Scientist: Which surface of the target, a bacterial cyclophilin-like domain-containing protein, does this antibody Fv cover?

Colleague: A patch of strands and loops mixing aromatic side chains and prolines with polar and charged residues. All structures and outcomes here are computed predictions, untested by experiment.

Scientist: The target is: MNKLIITFMICFFSIVSYAKDNQTMTDVQIKLIMNDKIVTATLVDNETTRDFIKLLPLNLTLEDYANTEKISNLPKKLSTKGVPAGYTPSKGDIAYYAPWGNLAIFHKNFSYSRGLVILAKLDSDIELFEVQGSINVKIELIK

The starting antibody is: VH: QVQLQESGPGLVKPSETLSLTCAVSGHSIESDDVFGWIRQPPGRGLEWIGSIAVDGSTRTNPSLKSRATISVDTSKNQFSLKLNSVTAADTAVYYCARNLWGYPVPEYWGQGTLVTVSS VL: DIQLTQSPSFLSASVGDRVTIICRASQGITHNLAWYQQKPGKAPKLLIYAADDLQSGVPSRFSGSGSGTEFTLTISSLQPEDFATYYCQQWNGLHITFGQGTKVEIK

The two are predicted to dock like this:
């Protein structure tokens, strides 16, 4: 009787532990805090994003660039090891532009850009980044 | 090792255009390079003019944005500054620079060239 | 734009002294600060970036520290070749700015 209970507990613990680790890697989010408004974004797992989360929390001032994006410089460069040479950003993407070392939040689609690395996708409220002028934001890892 | 060399007229008349070229040697201009121009009036501090990435994206000092144009020519391994409508206040040593990769931080500097704005 | 103020603007020191230079930013800039050395008639030389990262080839007697609004460049034992003007530079804003400089002269 006691051996069956111990065996079941061991199997249940192993299954739960494995599932939890997988979901944590695929469900990691950040929050962007702007004057009491909170917007979330879902991280894309890559080498650059793993470096990015080491910088959090960050206080950034986002500035307009090219009517397509808000940008801000990061304090340290991020690794681009193993990432594609560039990509084509979509509305709602949060990206790293390696040549300048800046974060970019796209509120419009943009053409292929060499040196651009996807970090996250905004979950909602993309229009908050369309307003002209500087936006102060604090970025924090969720969980 | 990358080397940068400024060239252009040392004397410019007021209201004319200051035009400088920076030749890059020891290194071919790469698609992810960022270059900049910085000036220093005699006996004074450093003032950033602007910077350009090879893709043509620029950042420019707001106080100079209406007058300053920065361009890059990869086929000539060069980049350039034009500053319109100069006055005596534009007299300075002008430096070209290449940024530290991944940072907007001038790393490699030219030797500088004095440009005097005088009648 | 983010203003950087250095203190002192001028200091006189002897070989072997410990020298400390402060750069204060008009707003928080996290770790987005670099330090340069400039000798008369020469271009500036990058010493430190990201507040405390030593540039390759720079002697270990140079160090940086600080975050937010106050940053320090330290020379642990001043050498004859260290008499120069030192500048801080920030890149937290898209428009980089420099401090007004600190001249270090021989006593």

H: and L: mark the antibody's heavy and light chains, each numbered sequentially, and unprefixed residues are the target's. What does L:N32F do?

Colleague: L:Asn32 hydrogen-bonds to the Leu74 backbone and rests against Pro75. The substitution is predicted to boost binding. The ring lies across Asn73, Leu74 and Pro75, and that broader packing probably outweighs the lost bond. This becomes the template, the best design so far and the basis for further substitutions.

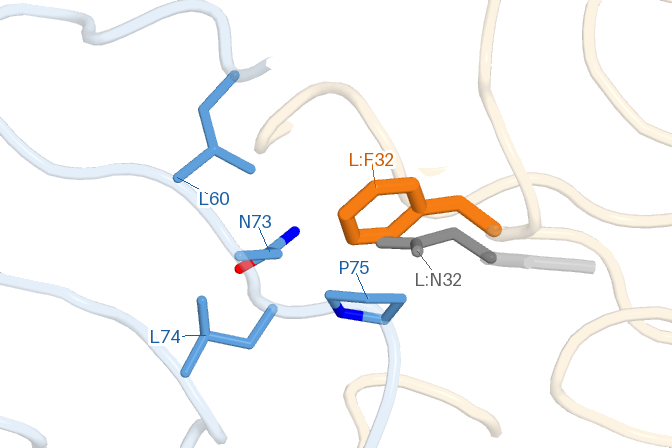
L:N32F beside Asn73, Leu74 and Pro75, with the old side chain gray, the new orange and target residues blue. These views use one predicted model apiece and draw its polar contacts as dashes; only those that persist from model to model count as bonds in the text.

Scientist: What about H:P104N with L:H31I?

Colleague: H:Pro104 grazes Asn73 and Trp100, and L:His31 grazes Pro75. Predicted binding is about unchanged, so the template stays. H:Asn104 now packs against Trp100 and L:Ile31 against Pro75, perhaps balancing two losses: L:Trp91's hydrogen bond to the Leu74 backbone and L:Leu94's contact with Glu63.

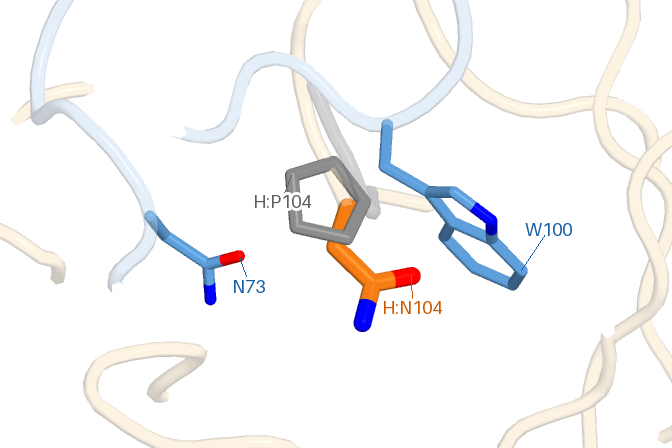
H:P104N near Asn73 and Trp100.

Scientist: And H:P104N alone?

Colleague: Replacing just that lightly touching proline is predicted to diminish binding greatly. The asparagine again meets Trp100, and L:Trp91 again loses its Leu74 bond. Proline's rigidity may shape the heavy chain's third binding loop, and L:H31I apparently compensates in the previous round.

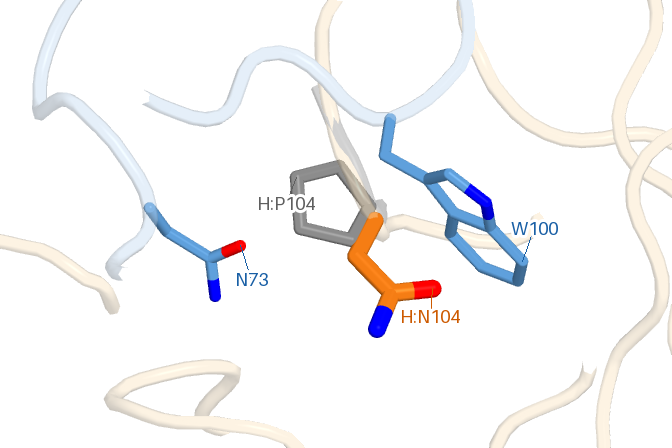
H:P104N alone, with Asn73 and Trp100.

Scientist: How does H:A53L fare?

Colleague: H:Ala53 sits against Trp100, and leucine there is predicted to diminish binding. It reaches Pro99 too, but the antibody shifts. Despite new contacts elsewhere, H:Val34 leaves Pro99, and hydrogen bonds from H:Asp55 to Tyr97 and H:Tyr103 to Lys77 disappear. The space seems too tight for leucine.

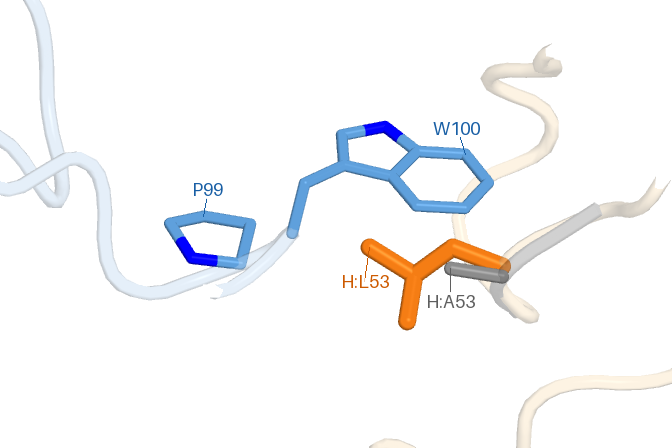
H:A53L by Pro99 and Trp100, with the old binder laid onto the new pose.

Scientist: Suppose H:Y103S comes with L:D53Y?

Colleague: H:Tyr103 lies along Lys76 and Lys77 and hydrogen-bonds to the latter's backbone, while L:Asp53 forms a salt bridge with Lys76. The pair is predicted to diminish binding sharply. No reliable pose emerges. Removing two grips on the lysines is a plausible cause, though their shares can't be separated.

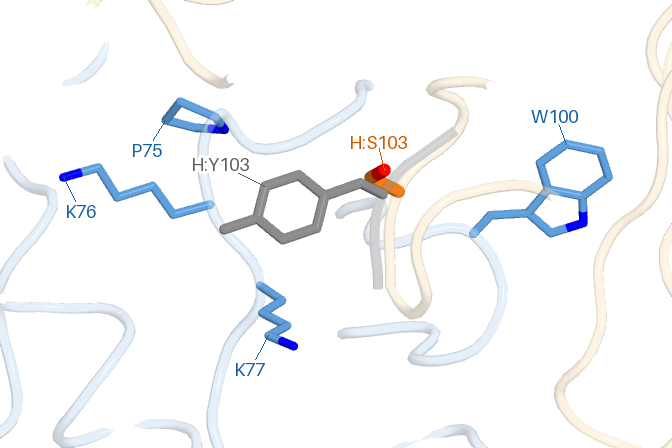
H:Y103S with Pro75, Lys76, Lys77 and Trp100.

Scientist: What happens with L:N92H?

Colleague: L:Asn92 only brushes Asn73, and predicted binding holds about steady. Histidine skims Asn59, Thr61 and Asn73, probably too lightly to matter. The template is unchanged.

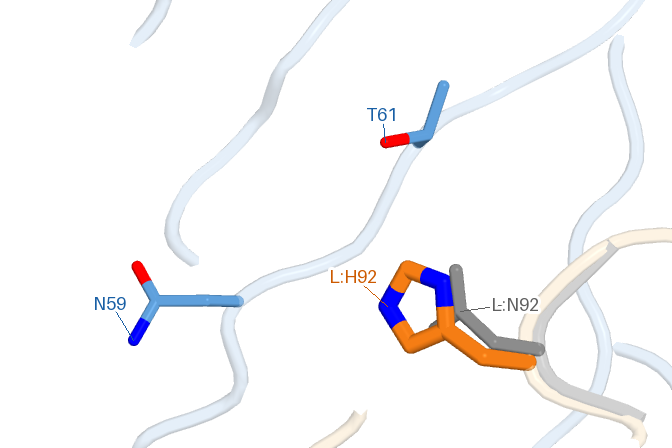
L:N92H near Asn59 and Thr61.

Scientist: And L:N92K together with L:L94N?

Colleague: L:Asn92 brushes Asn73, while L:Leu94 packs against Glu63 and Ile71. Together they are predicted to diminish binding. The lysine makes only glancing contacts, and the new asparagine hydrogen-bonds to Glu63 while still meeting Ile71. A polar amide may suit that hydrophobic neighbor poorly, but neither substitution is isolated.

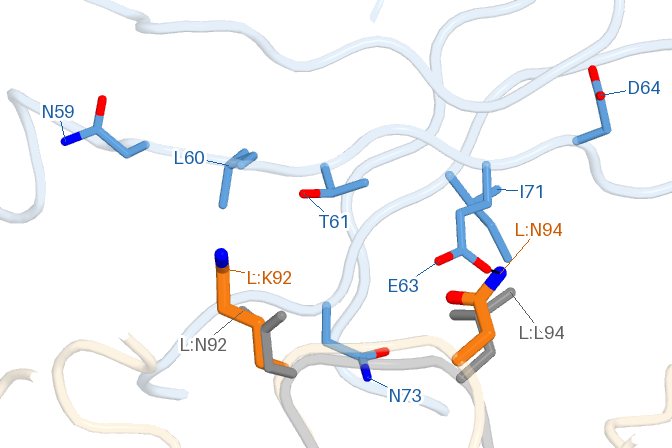
L:N92K and L:L94N amid Asn59, Thr61, Glu63, Ile71 and Asn73.

Scientist: What of H:T58E with H:Y103R?

Colleague: H:Thr58 skims Tyr65 and Trp100, and H:Tyr103 holds Lys76 and Lys77. This round is predicted to diminish binding greatly. The glutamate stays peripheral, and the arginine touches the target only faintly. Some packing appears elsewhere, but the Lys76 salt bridge, L:Trp91's Leu74 bond and H:Ala53's Trp100 contact go. Positive charge beside two lysines may contribute.

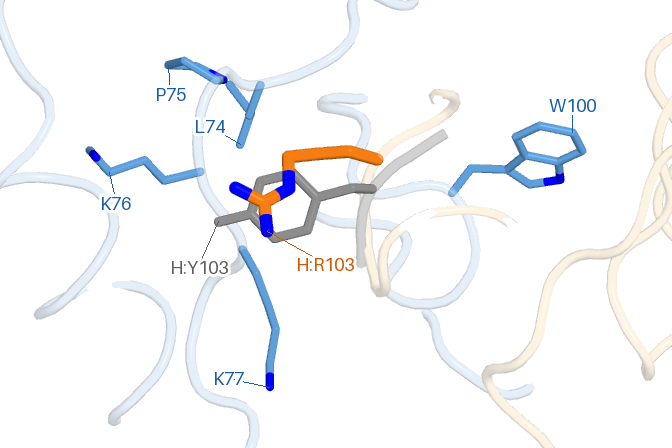
H:Y103R with Leu74, Pro75, Lys76, Lys77 and Trp100.

Scientist: Does L:L94M change anything?

Colleague: Swapping the leucine on Glu63 and Ile71 for methionine is predicted to diminish binding. Both contacts persist, but L:Trp91 loses its Leu74 bond. Leucine's branched shape may seat this loop better than a flexible chain does.

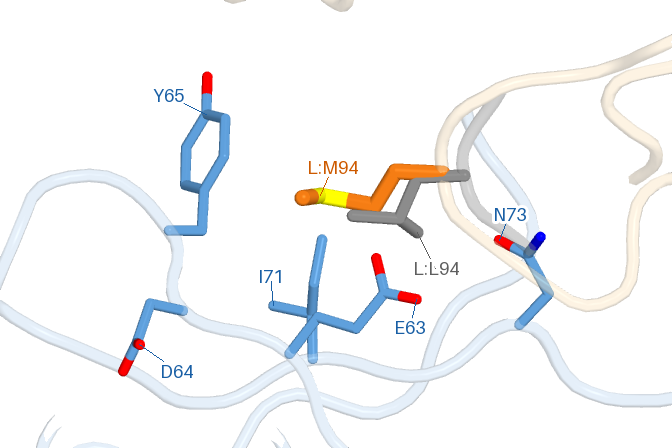
L:L94M beside Glu63, Tyr65, Ile71 and Asn73.

Scientist: How about H:R59T plus H:G102F?

Colleague: H:Arg59 hydrogen-bonds to Asn73 and Asn102 and leans on Trp100. H:Gly102 lightly touches Lys77, Tyr96 and the stretch from Ala98 to Gly101. The combination is predicted to diminish binding severely, leaving no trustworthy pose. Threonine probably lacks arginine's reach, and a ring may not fit where glycine does. Either could suffice.

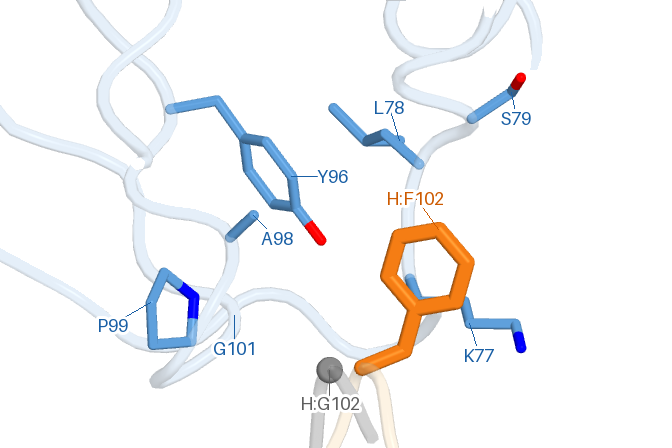
H:G102F laid onto the earlier pose, near Lys77, Tyr96, Ala98 and Pro99.

Scientist: And H:S51F?

Colleague: H:Ser51 rests on Trp100. Phenylalanine is predicted to diminish binding. It also rests on Trp100, so the contacts don't explain the result, though crowding is possible.

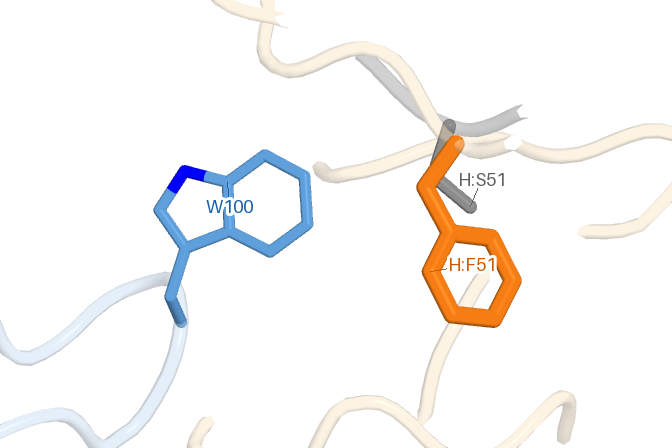
H:S51F next to Trp100.

Scientist: What do H:N99K and H:Y103F do together?

Colleague: H:Asn99 just reaches Trp100, while H:Tyr103 packs along both lysines and bonds to the Lys77 backbone. These substitutions are predicted to diminish binding steeply, and the pose is uncertain. The missing hydroxyl could matter, as could a long, charged side chain near Trp100.

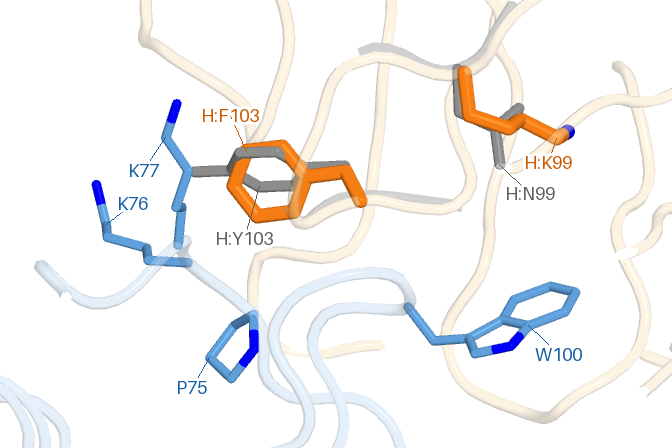
H:N99K and H:Y103F with Pro75, Lys76, Lys77 and Trp100.

Scientist: What does H:P104Y give?

Colleague: In place of the proline grazing Asn73 and Trp100, tyrosine is predicted to diminish binding greatly. It packs against Trp100, but the pose shifts, pulling H:Tyr103 off Lys77 and H:Val34 off Pro99. Bulk and lost rigidity may both disturb the loop.

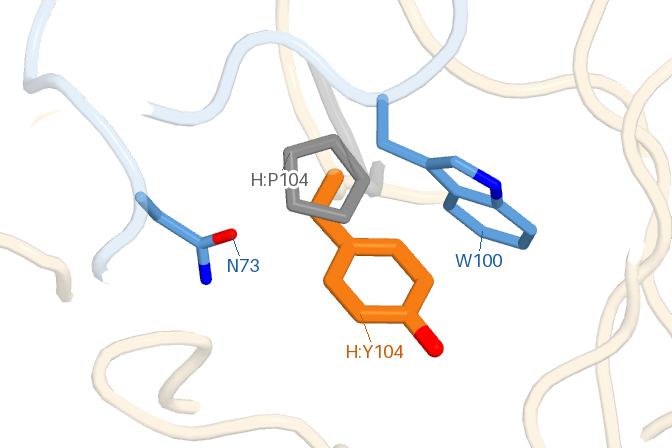
H:P104Y near Asn73 and Trp100.

Scientist: And L:W91Q?

Colleague: L:Trp91 packs against Asn73, bonds to it through its own backbone, and also bonds to the Leu74 backbone. Glutamine is predicted to diminish binding drastically. No dependable pose remains, suggesting that the large indole ring anchors the light chain.

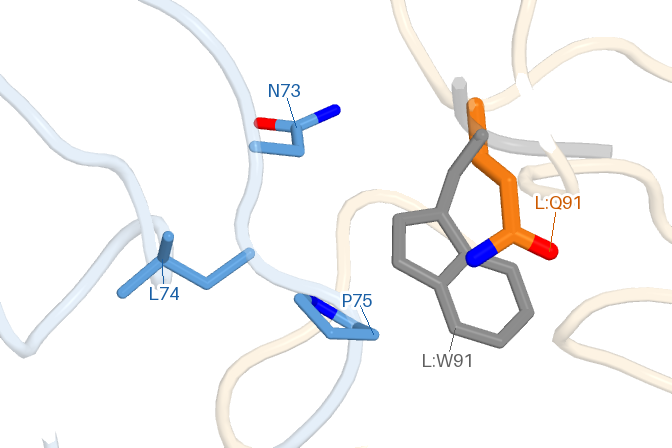
L:W91Q beside Asn73, Leu74 and Pro75.

Scientist: How does H:P104F compare with the template?

Colleague: Again the proline's contacts with Asn73 and Trp100 are faint, and replacing it is predicted to diminish binding, though less than with tyrosine. The ring meets Trp100 while L:Trp91 loses its Leu74 bond. Every replacement here gains Trp100 packing without benefit, which points to a structural role for proline.

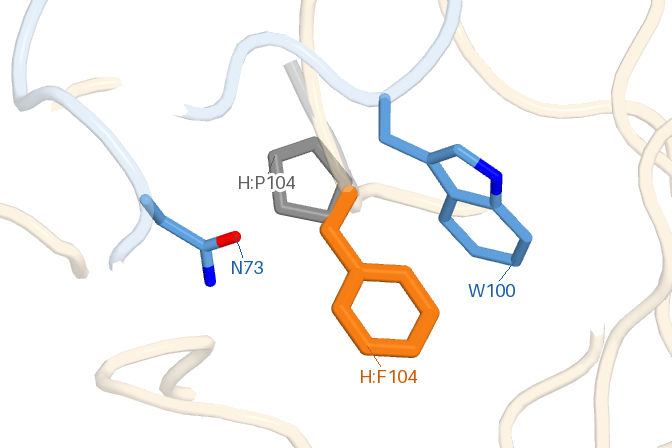
H:P104F near Asn73 and Trp100.

Scientist: What about H:S57A with L:N92V?

Colleague: H:Ser57 hydrogen-bonds to Trp100, and L:Asn92 brushes Asn73. The pair is predicted to boost binding and joins the template. Alanine trades that bond for packing against Tyr65, while valine still only brushes Asn73. H:Gly102 gains a backbone-to-backbone bond with Pro99, H:Pro104 settles on Trp100 and L:His31 on Lys76, although L:Asp53's salt bridge is lost. A snugger fit may explain it, but neither substitution can take sole credit.

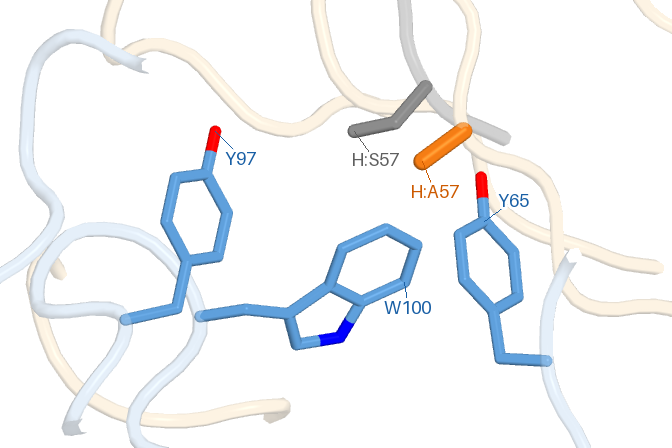
H:S57A with Tyr65, Tyr97 and Trp100.

Scientist: Which design is best overall?

Colleague: The one carrying L:N32F, H:S57A and L:N92V, which together are predicted to boost binding greatly over the start, with a confidently modelled interface: VH: QVQLQESGPGLVKPSETLSLTCAVSGHSIESDDVFGWIRQPPGRGLEWIGSIAVDGATRTNPSLKSRATISVDTSKNQFSLKLNSVTAADTAVYYCARNLWGYPVPEYWGQGTLVTVSS VL: DIQLTQSPSFLSASVGDRVTIICRASQGITHFLAWYQQKPGKAPKLLIYAADDLQSGVPSRFSGSGSGTEFTLTISSLQPEDFATYYCQQWVGLHITFGQGTKVEIK

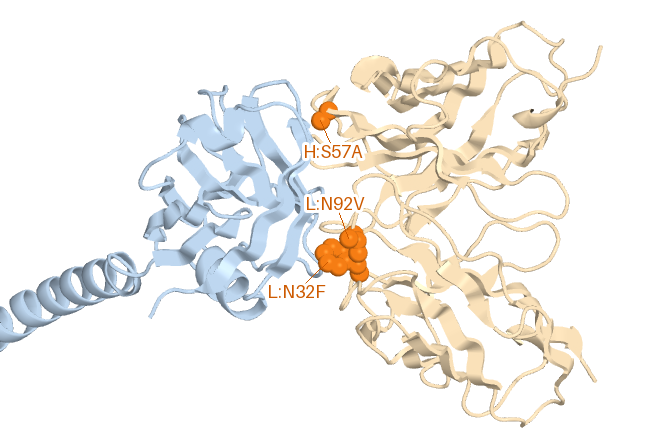
The final complex, with the target pale blue, the binder pale orange and side chains differing from the start as orange spheres.

Scientist: So what does this target want from a binder?

Colleague: The predictions favor aromatic rings along Asn73 to Lys77, supplied by L:Phe32, L:Trp91, H:Tyr103 and H:Trp101. Around Pro99 and Trp100 they favor compact residues, namely H:Val34, H:Ser51, H:Ala53, H:Pro104 and probably H:Gly102. H:Arg59 offers long polar reach to Asn73 and Asn102, branched L:Leu94 covers Ile71, and small H:Ala57 meets Tyr65. The evidence for H:Tyr103, H:Arg59 and H:Ala57 comes only from paired substitutions, and H:Val34 and H:Trp101 are never varied.

Position L:92 looks tolerant, and the Lys76 salt bridge appears dispensable. The predictions argue against adding bulk around Trp100, replacing H:Pro104 or L:Leu94, and stripping the aromatic anchors.